Side-chain swaps in a minibinder against a Bradyrhizobium DUF5071 protein

This site poses a mixed chemical problem: a binder must accommodate acidic side chains, exposed nonpolar groups and a short strand with free backbone hydrogen-bonding partners. The target is a DUF5071 domain-containing protein from an unclassified Bradyrhizobium, and the binder has 71 residues. All structures and binding outcomes here are predicted, and none is measured.

Target sequence: MSERVTTKEQFFKLLLAAFPAQPEPARFFWREDRHDDDYEFRQDLLRLAGRQWTEIKIGDWTMVGRIGHTRELLEPATFLYYLPLLMLGAIDDPGYLDWALEAIVPLGRDRQPKSKWWMELLETISPDQIGILHDFLAFVRKNLLPVQETFVVTQEEVLTSEAEAFWDKLRASTTARTKR

Starting binder: SYRALVRYIAALARAGYSHDEAFDRAEEFLYEYIRPTSPGASMEREDRDDGTAVFYVYDPKRDRYRPIIVR

This is the structural model for those sequences.
Amino acid sequence: MSERVTTKEQFFKLLLAAFPAQPEPARFFWREDRHDDDYEFRQDLLRLAGRQWTEIKIGDWTMVGRIGHTRELLEPATFLYYLPLLMLGAIDDPGYLDWALEAIVPLGRDRQPKSKWWMELLETISPDQIGILHDFLAFVRKNLLPVQETFVVTQEEVLTSEAEAFWDKLRASTTARTKR
Amino acid sequence: SYRALVRYIAALARAGYSHDEAFDRAEEFLYEYIRPTSPGASMEREDRDDGTAVFYVYDPKRDRYRPIIVR
Repeated sequence: MSERVTTKEQFFKLLLAAFPAQPEPARFFWREDRHDDDYEFRQDLLRLAGRQWTEIKIGDWTMVGRIGHTRELLEPATFLYYLPLLMLGAIDDPGYLDWALEAIVPLGRDRQPKSKWWMELLETISPDQIGILHDFLAFVRKNLLPVQETFVVTQEEVLTSEAEAFWDKLRASTTARTKR
Repeated sequence: SYRALVRYIAALARAGYSHDEAFDRAEEFLYEYIRPTSPGASMEREDRDDGTAVFYVYDPKRDRYRPIIVR
């Protein structure tokens, strides 16, 4: 159970099951935050619109801008629709790993989900999708991180640890909430 | 490769090299072993208040810096 993902092909099958390519999202841009300063980012993000996540390469998104900012220009459900392309892209090309990892944690050093956008994301994401995030992080730790060293740490290792802590806490909280 | 560079920096730090010496040697490694297959690759450095250094490795193919935190 702890290592149900050992290949990219196995991971892709799990992604398709948890993140269906259809139906495509009903809304594209986040309805709550429409700053004029972000106009050019929104125009660039339209490169994703009308395409299934299976048709998009991670590089198409990285050209738009920093993931911590550009993800929140989308409706949370729309970000979740496209999220599998980030995980798959990082597995296919680990040079994007830190970018993909940053996409699944809140901004800020404390990694707290403070915004309304994050609250809606956490209400929208399914248990199966959270399970896939754990599978992704397990695959990353086993296969994609540089060899651990005492005197150095890479940004990918820092972000992996932060993502593990964030999503483990939510799993525990969700379980507690459903018990009486 | 990036992995090899990370291991080399760790070995220098384990051997007691200063951040100055480790950065210089890591940059030589990058120019000798990485730059031939990654033209434009480079390194930059930031010293932090807590006594650690960050070695930023520029990846020209992806136009991204990859930080390595050196204790």

At the outset, the binder's first helix lies against the target between L145 and T154, its third strand pairs with target F151, V153 and Q155, and the preceding loop reaches target D93 to W99. Each round applies swaps to the parent, the best design so far.

Carrying R62Y/Y65V/R66K/P67A, the binder is predicted to attach far more firmly than the starting design. In the loop, Y62 trades arginine's salt bridge to target D93 for a hydrogen bond, still lies against target G95 and Y96, and adds a backbone hydrogen bond to target W99. On the strand, K66 keeps the salt bridge to target E156 and also engages D98 and the G95 backbone. A67 gains a further hydrogen bond to target Q155, plausibly because alanine supplies the backbone NH that proline lacks. Position 65 is marginal with either residue. No swap can be credited alone, and all four pass into the new parent.

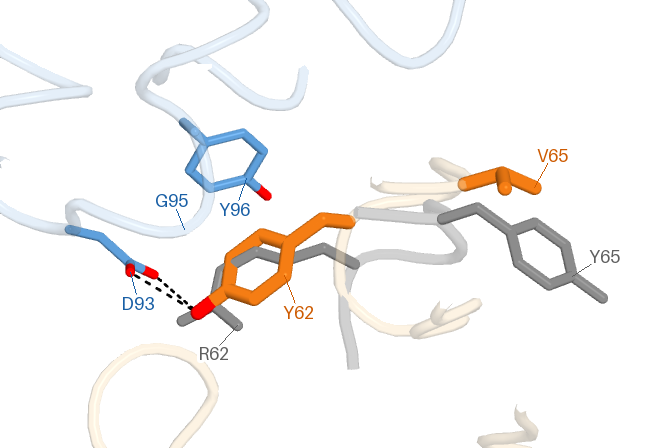
R62Y and Y65V near target D93, G95 and Y96, with old side chains gray, new ones orange and target residues blue. Here and below, any dashes link polar atoms that lie close in one sampled model; the description keeps to bonds found in a majority of the models.

Following I9F/A67N in round 2, the target is expected to be bound far worse than by the parent. Helix position 9 only grazes target V152 before and after, and N67 keeps the hydrogen bonds to target Q155. Binder A10 slips off V152, but the contacts hardly explain so large a drop. The parent stays.

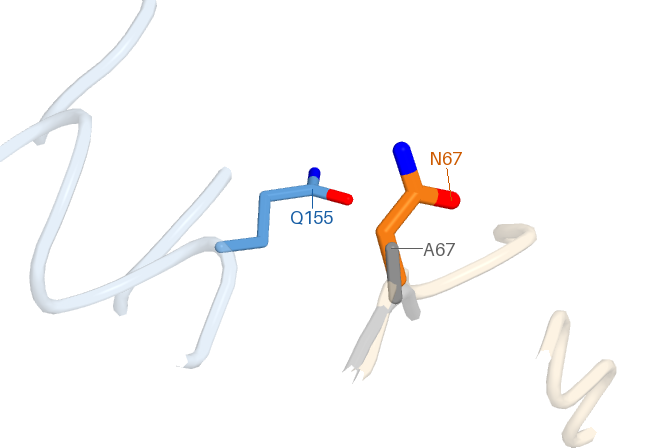
A67N beside target Q155.

With V6E/Y62F/A67R/V70I in round 3, the binder likely ranks far below the parent, which is retained. No reliable pose emerges, so new contacts cannot be assigned. V6E puts a charge where valine meets target P146 and T154, and Y62F removes the hydroxyl suited to bonding with target D93. Either could be costly, as could the larger strand residues beside target Q155 and V152.

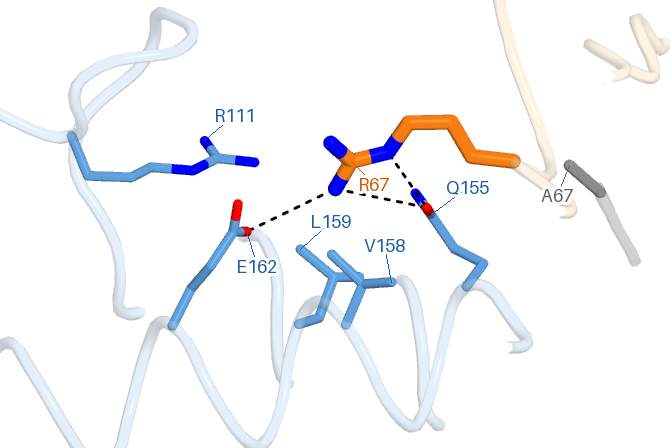
A67R with target R111, Q155, V158, L159 and E162.

In round 4, the binder bearing Y2M/R3Y is predicted to stick worse than the parent. At the start of the helix, Y3 keeps arginine's hydrogen bond to the target L144 backbone and settles against target P94 and P146. M2, however, loses tyrosine's hydrogen bond to target E156 and finds no stable partner, which may outweigh the added packing. Neither swap is kept.

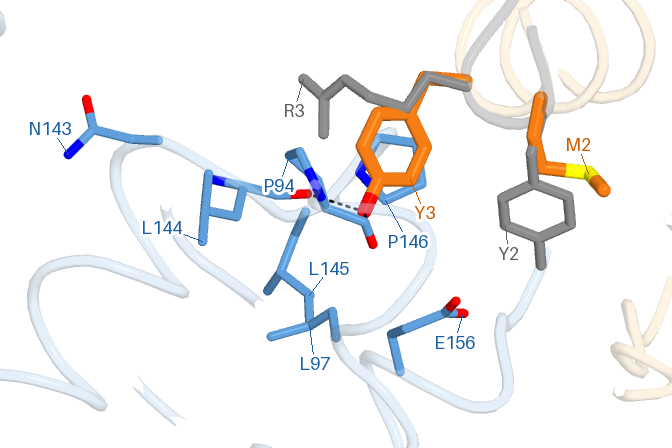
R3Y and Y2M with target P94, L144, P146, E156 and neighboring residues.

Round 5 changes the binder by R14H/K66Q, and the computed result is a large impairment. H14 still touches target F151 but gives up the salt bridge to E149. Q66 keeps just a hydrogen bond to target D98, where lysine pairs with both D98 and E156 and bonds to G95. Removing positive charge from an acidic surface is a plausible cause, and the parent stands.

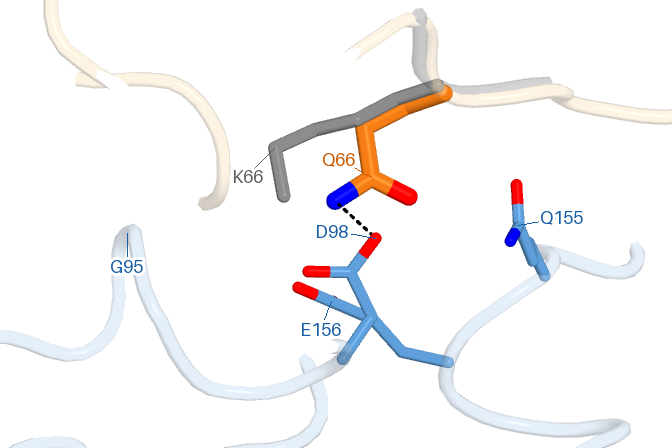
K66Q with target G95, D98, Q155 and E156.

Carrying R14E/K61N in round 6, the binder is expected to attach far less firmly, and the pair is dropped. E14 remains against target F151, but an acid now replaces the salt-bridge partner of target E149. Loop position 61 has only glancing contacts with either residue. Both swaps make the binder more negative, which may disfavor binding despite new packing of binder I69 on target V153.

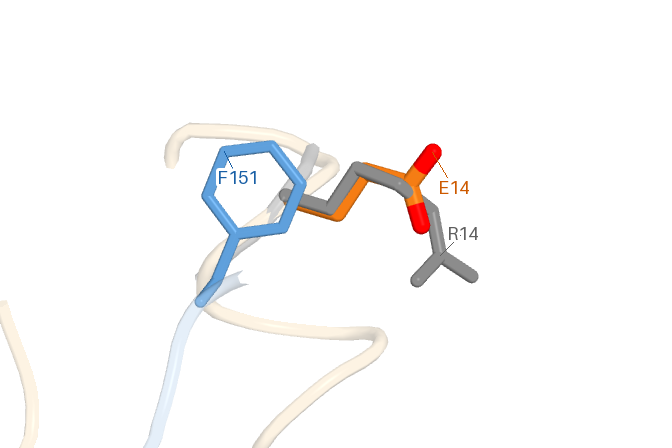
R14E beside target F151, with the old binder superposed on the new pose.

Following Y2N/R3K/Y62F/I69R in round 7, the target is predicted to be bound far worse, and the model cannot place the binder with confidence. The swaps alter the binder's hydrogen-bonding side chains facing target E156, L144 and D93, and put a charge on the strand opposite target V153. Their effects cannot be separated, and the parent is unchanged.

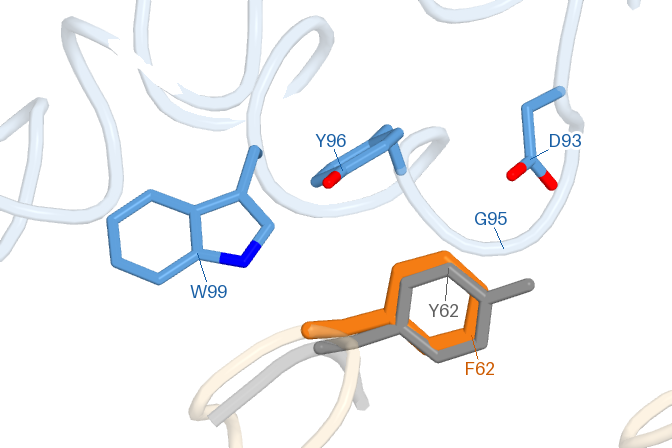
Y62F with target D93, G95, Y96 and W99.

With D63M in round 8, the binder likely ranks alongside the parent. The loop aspartate only brushes target W99, whereas the methionine rests on the target's own M63. Binder K61 gains a salt bridge to target D93 and a backbone hydrogen bond to Y96, and binder R3 reaches target P94, while binder V6 leaves target T154. These shifts yield no clear benefit, so the swap is not adopted.

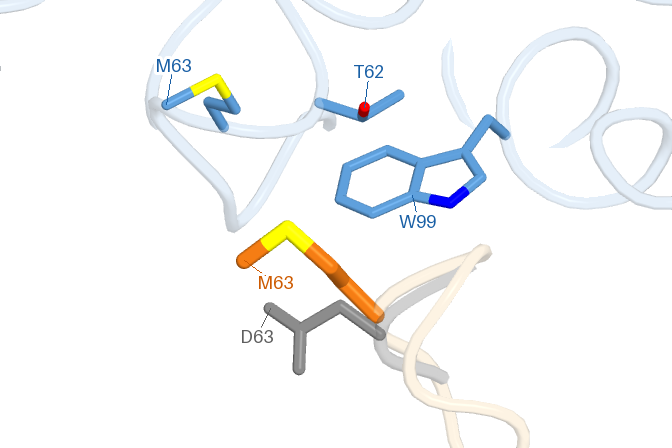
D63M with target T62, M63 and W99.

In round 9, the binder bearing D63N is predicted to stick better than the parent. Asparagine also contacts target M63, with the same gains at binder K61 and R3, although binder V6 and A13 lose their packing on target T154 and F151. Unlike methionine, it hydrogen bonds to the backbone of target T62. That bond probably makes the difference, since both swaps remove the negative charge. This design becomes the parent.

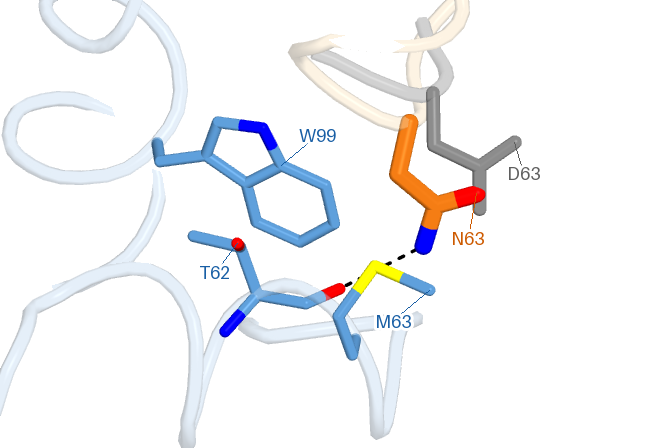
D63N with target T62, M63 and W99.

Round 10 introduces A13E, and the predicted consequence is weaker binding. The longer helix side chain reaches target F151, which alanine scarcely meets, but brings a carboxylate to a nonpolar ring in a loop that also holds acidic E149. Binder R7 and I68 lose contact with target V147 and V152, while binder R3 and V6 gain P146 and T154. The exchange appears unfavorable, and A13 stays.

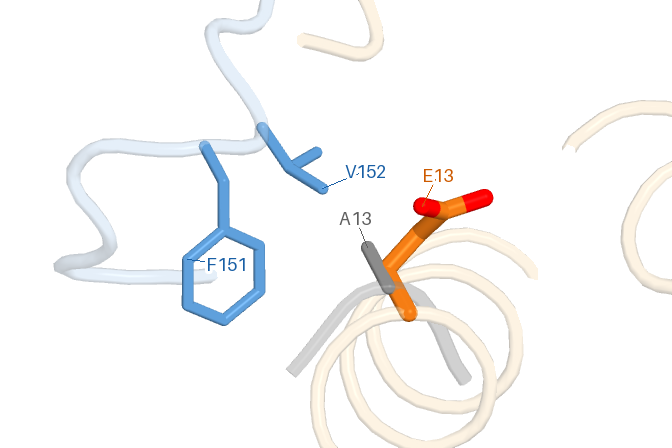
A13E with target F151 and V152.

Carrying V6Q/A10F/R14F/I69V in round 11, the binder is expected to attach far less firmly, with no dependable pose. In the parent, V6 fits against target P146 and V147, and A10 against target E149 and V152. A polar group at the first position or a bulky ring at the second could disrupt that fit, though the swaps facing target F151 and V153 may contribute. All are discarded.

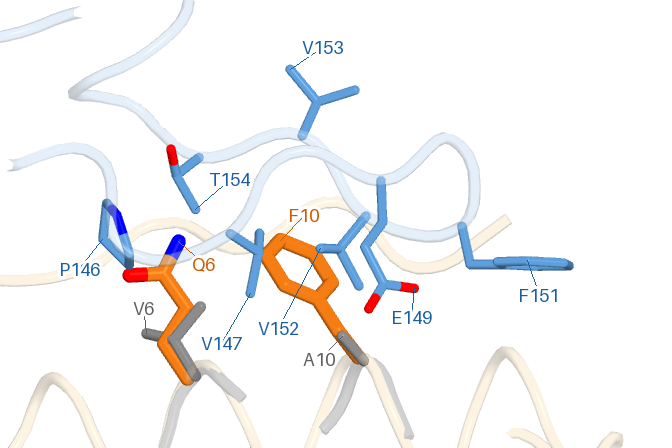
A10F and V6Q with target P146, V147, E149 and F151 to T154, the variant superposed on the parent's pose.

Following R3I/A13K/Y62F/K66T in round 12, the target is predicted to be bound worse than by the parent, which remains. I3 touches target P146 but loses the hydrogen bond to L144, and K13 reaches target F151. F62 preserves the ring packing without the hydrogen bond to target D93, so Y62F is compatible with a defined pose. T66 replaces salt bridges with hydrogen bonds to target Q155 and E156. The lost polar interactions may together explain the decline.

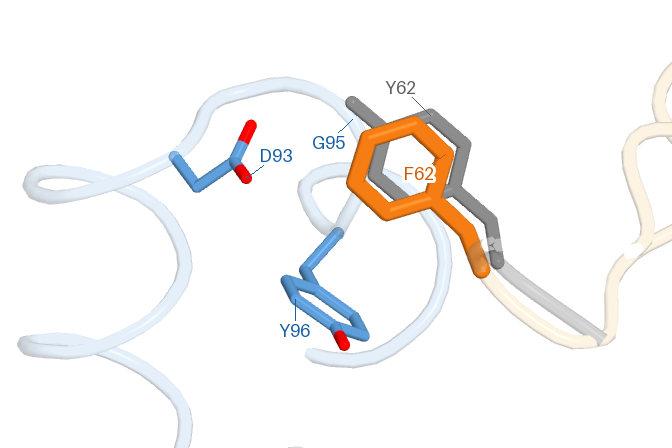
Y62F with target D93, G95 and Y96.

With R14K in round 13, the binder likely ranks level with the parent, and arginine is retained. Lysine keeps the contact with target F151 but forms no salt bridge to E149. That bridge therefore seems dispensable, and the drops in rounds 5 and 6 may reflect lost positive charge or the accompanying swaps.

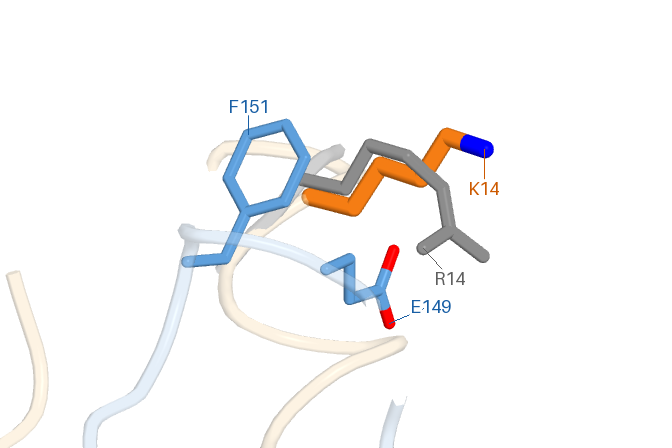
R14K with target E149 and F151.

In round 14, the binder bearing R45K/A67Y is predicted to stick better than the parent. Y67 maintains the strand pairing with target Q155 and adds both a backbone hydrogen bond and packing against that residue, although binder K66 loses its salt bridge to target E156. Position 45, on the first strand, has no lasting target contact in either form. Tyrosine is thus the likelier contributor, but it is not tested alone, and both swaps enter the parent.

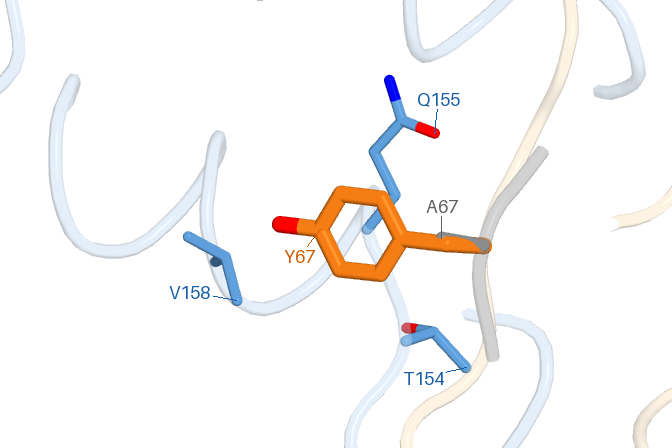
A67Y with target T154, Q155 and V158.

Round 15 applies R14L/Y62K, and a large impairment is predicted. L14 touches target F151 as arginine does. K62 contacts only target W99, giving up tyrosine's hydrogen bonds and its packing on D93, G95 and Y96, and binder K61 loses its salt bridge to D93. Loss of the ring is a likely cause, though position 14 also loses its charge. The parent is kept.

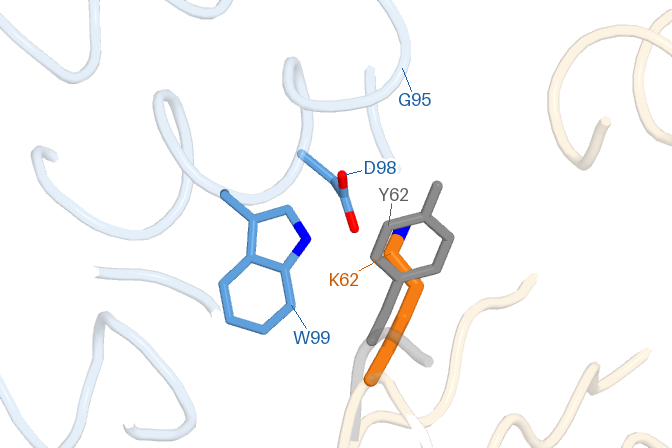
Y62K with target G95, D98 and W99, the old binder superposed on the new pose.

Carrying I68W in round 16, the binder is expected to attach less firmly, so the swap is rejected. This strand position moves from target V152 to T154, while binder V6 and R7 leave target V147 and binder R3 shifts its hydrogen bond from target L144 to N143. The bulky indole appears to disturb the seating of the helix.

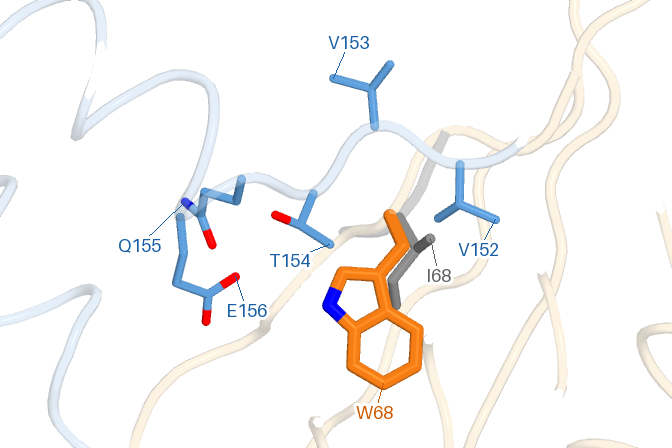
I68W with target V152 to E156.

The best design overall comes from round 14. It carries R45K/R62Y/D63N/Y65V/R66K/P67Y relative to the start and is predicted to bind far better, with a confidently modelled interface.

Final binder: SYRALVRYIAALARAGYSHDEAFDRAEEFLYEYIRPTSPGASMEKEDRDDGTAVFYVYDPKYNRVKYIIVR

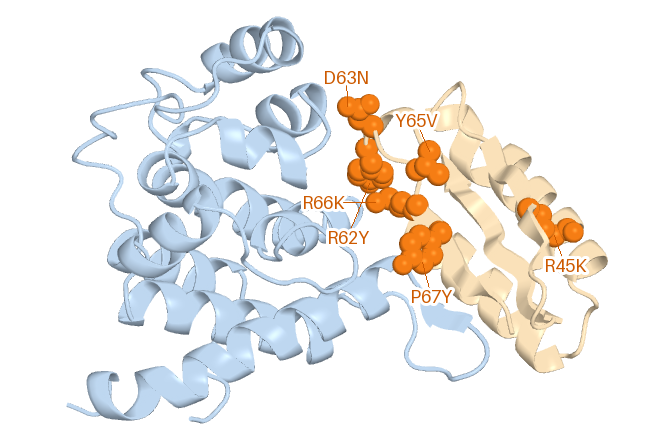
The final complex, with the target pale blue, the binder pale orange and side chains that differ from the start as orange spheres.

The predictions favor a binder strand that pairs through positions 67, 69 and 71 with target Q155, V153 and F151, with tyrosine at 67 and isoleucine rather than tryptophan at 68. The acidic patch appears to suit tyrosine at binder position 62, against target D93, G95 and Y96, supported by basic K61, R64 and K66 facing target D93, D98 and E102. At binder position 63, they favor a neutral amide that can bond to the target T62 backbone.

On the helix, they favor hydrogen-bond donors at binder positions 2 and 3 for target E156 and the L144 backbone, compact nonpolar residues at 6 and 10, and arginine or lysine at 14. They argue against acids near target F151, extra bulk around target V152, and loss of the ring at 62 or the charge at 66. Single swaps support the preferences at 13, 63 and 68 and the equivalence of arginine and lysine at 14, while the rest is inferred from contacts and combined swaps.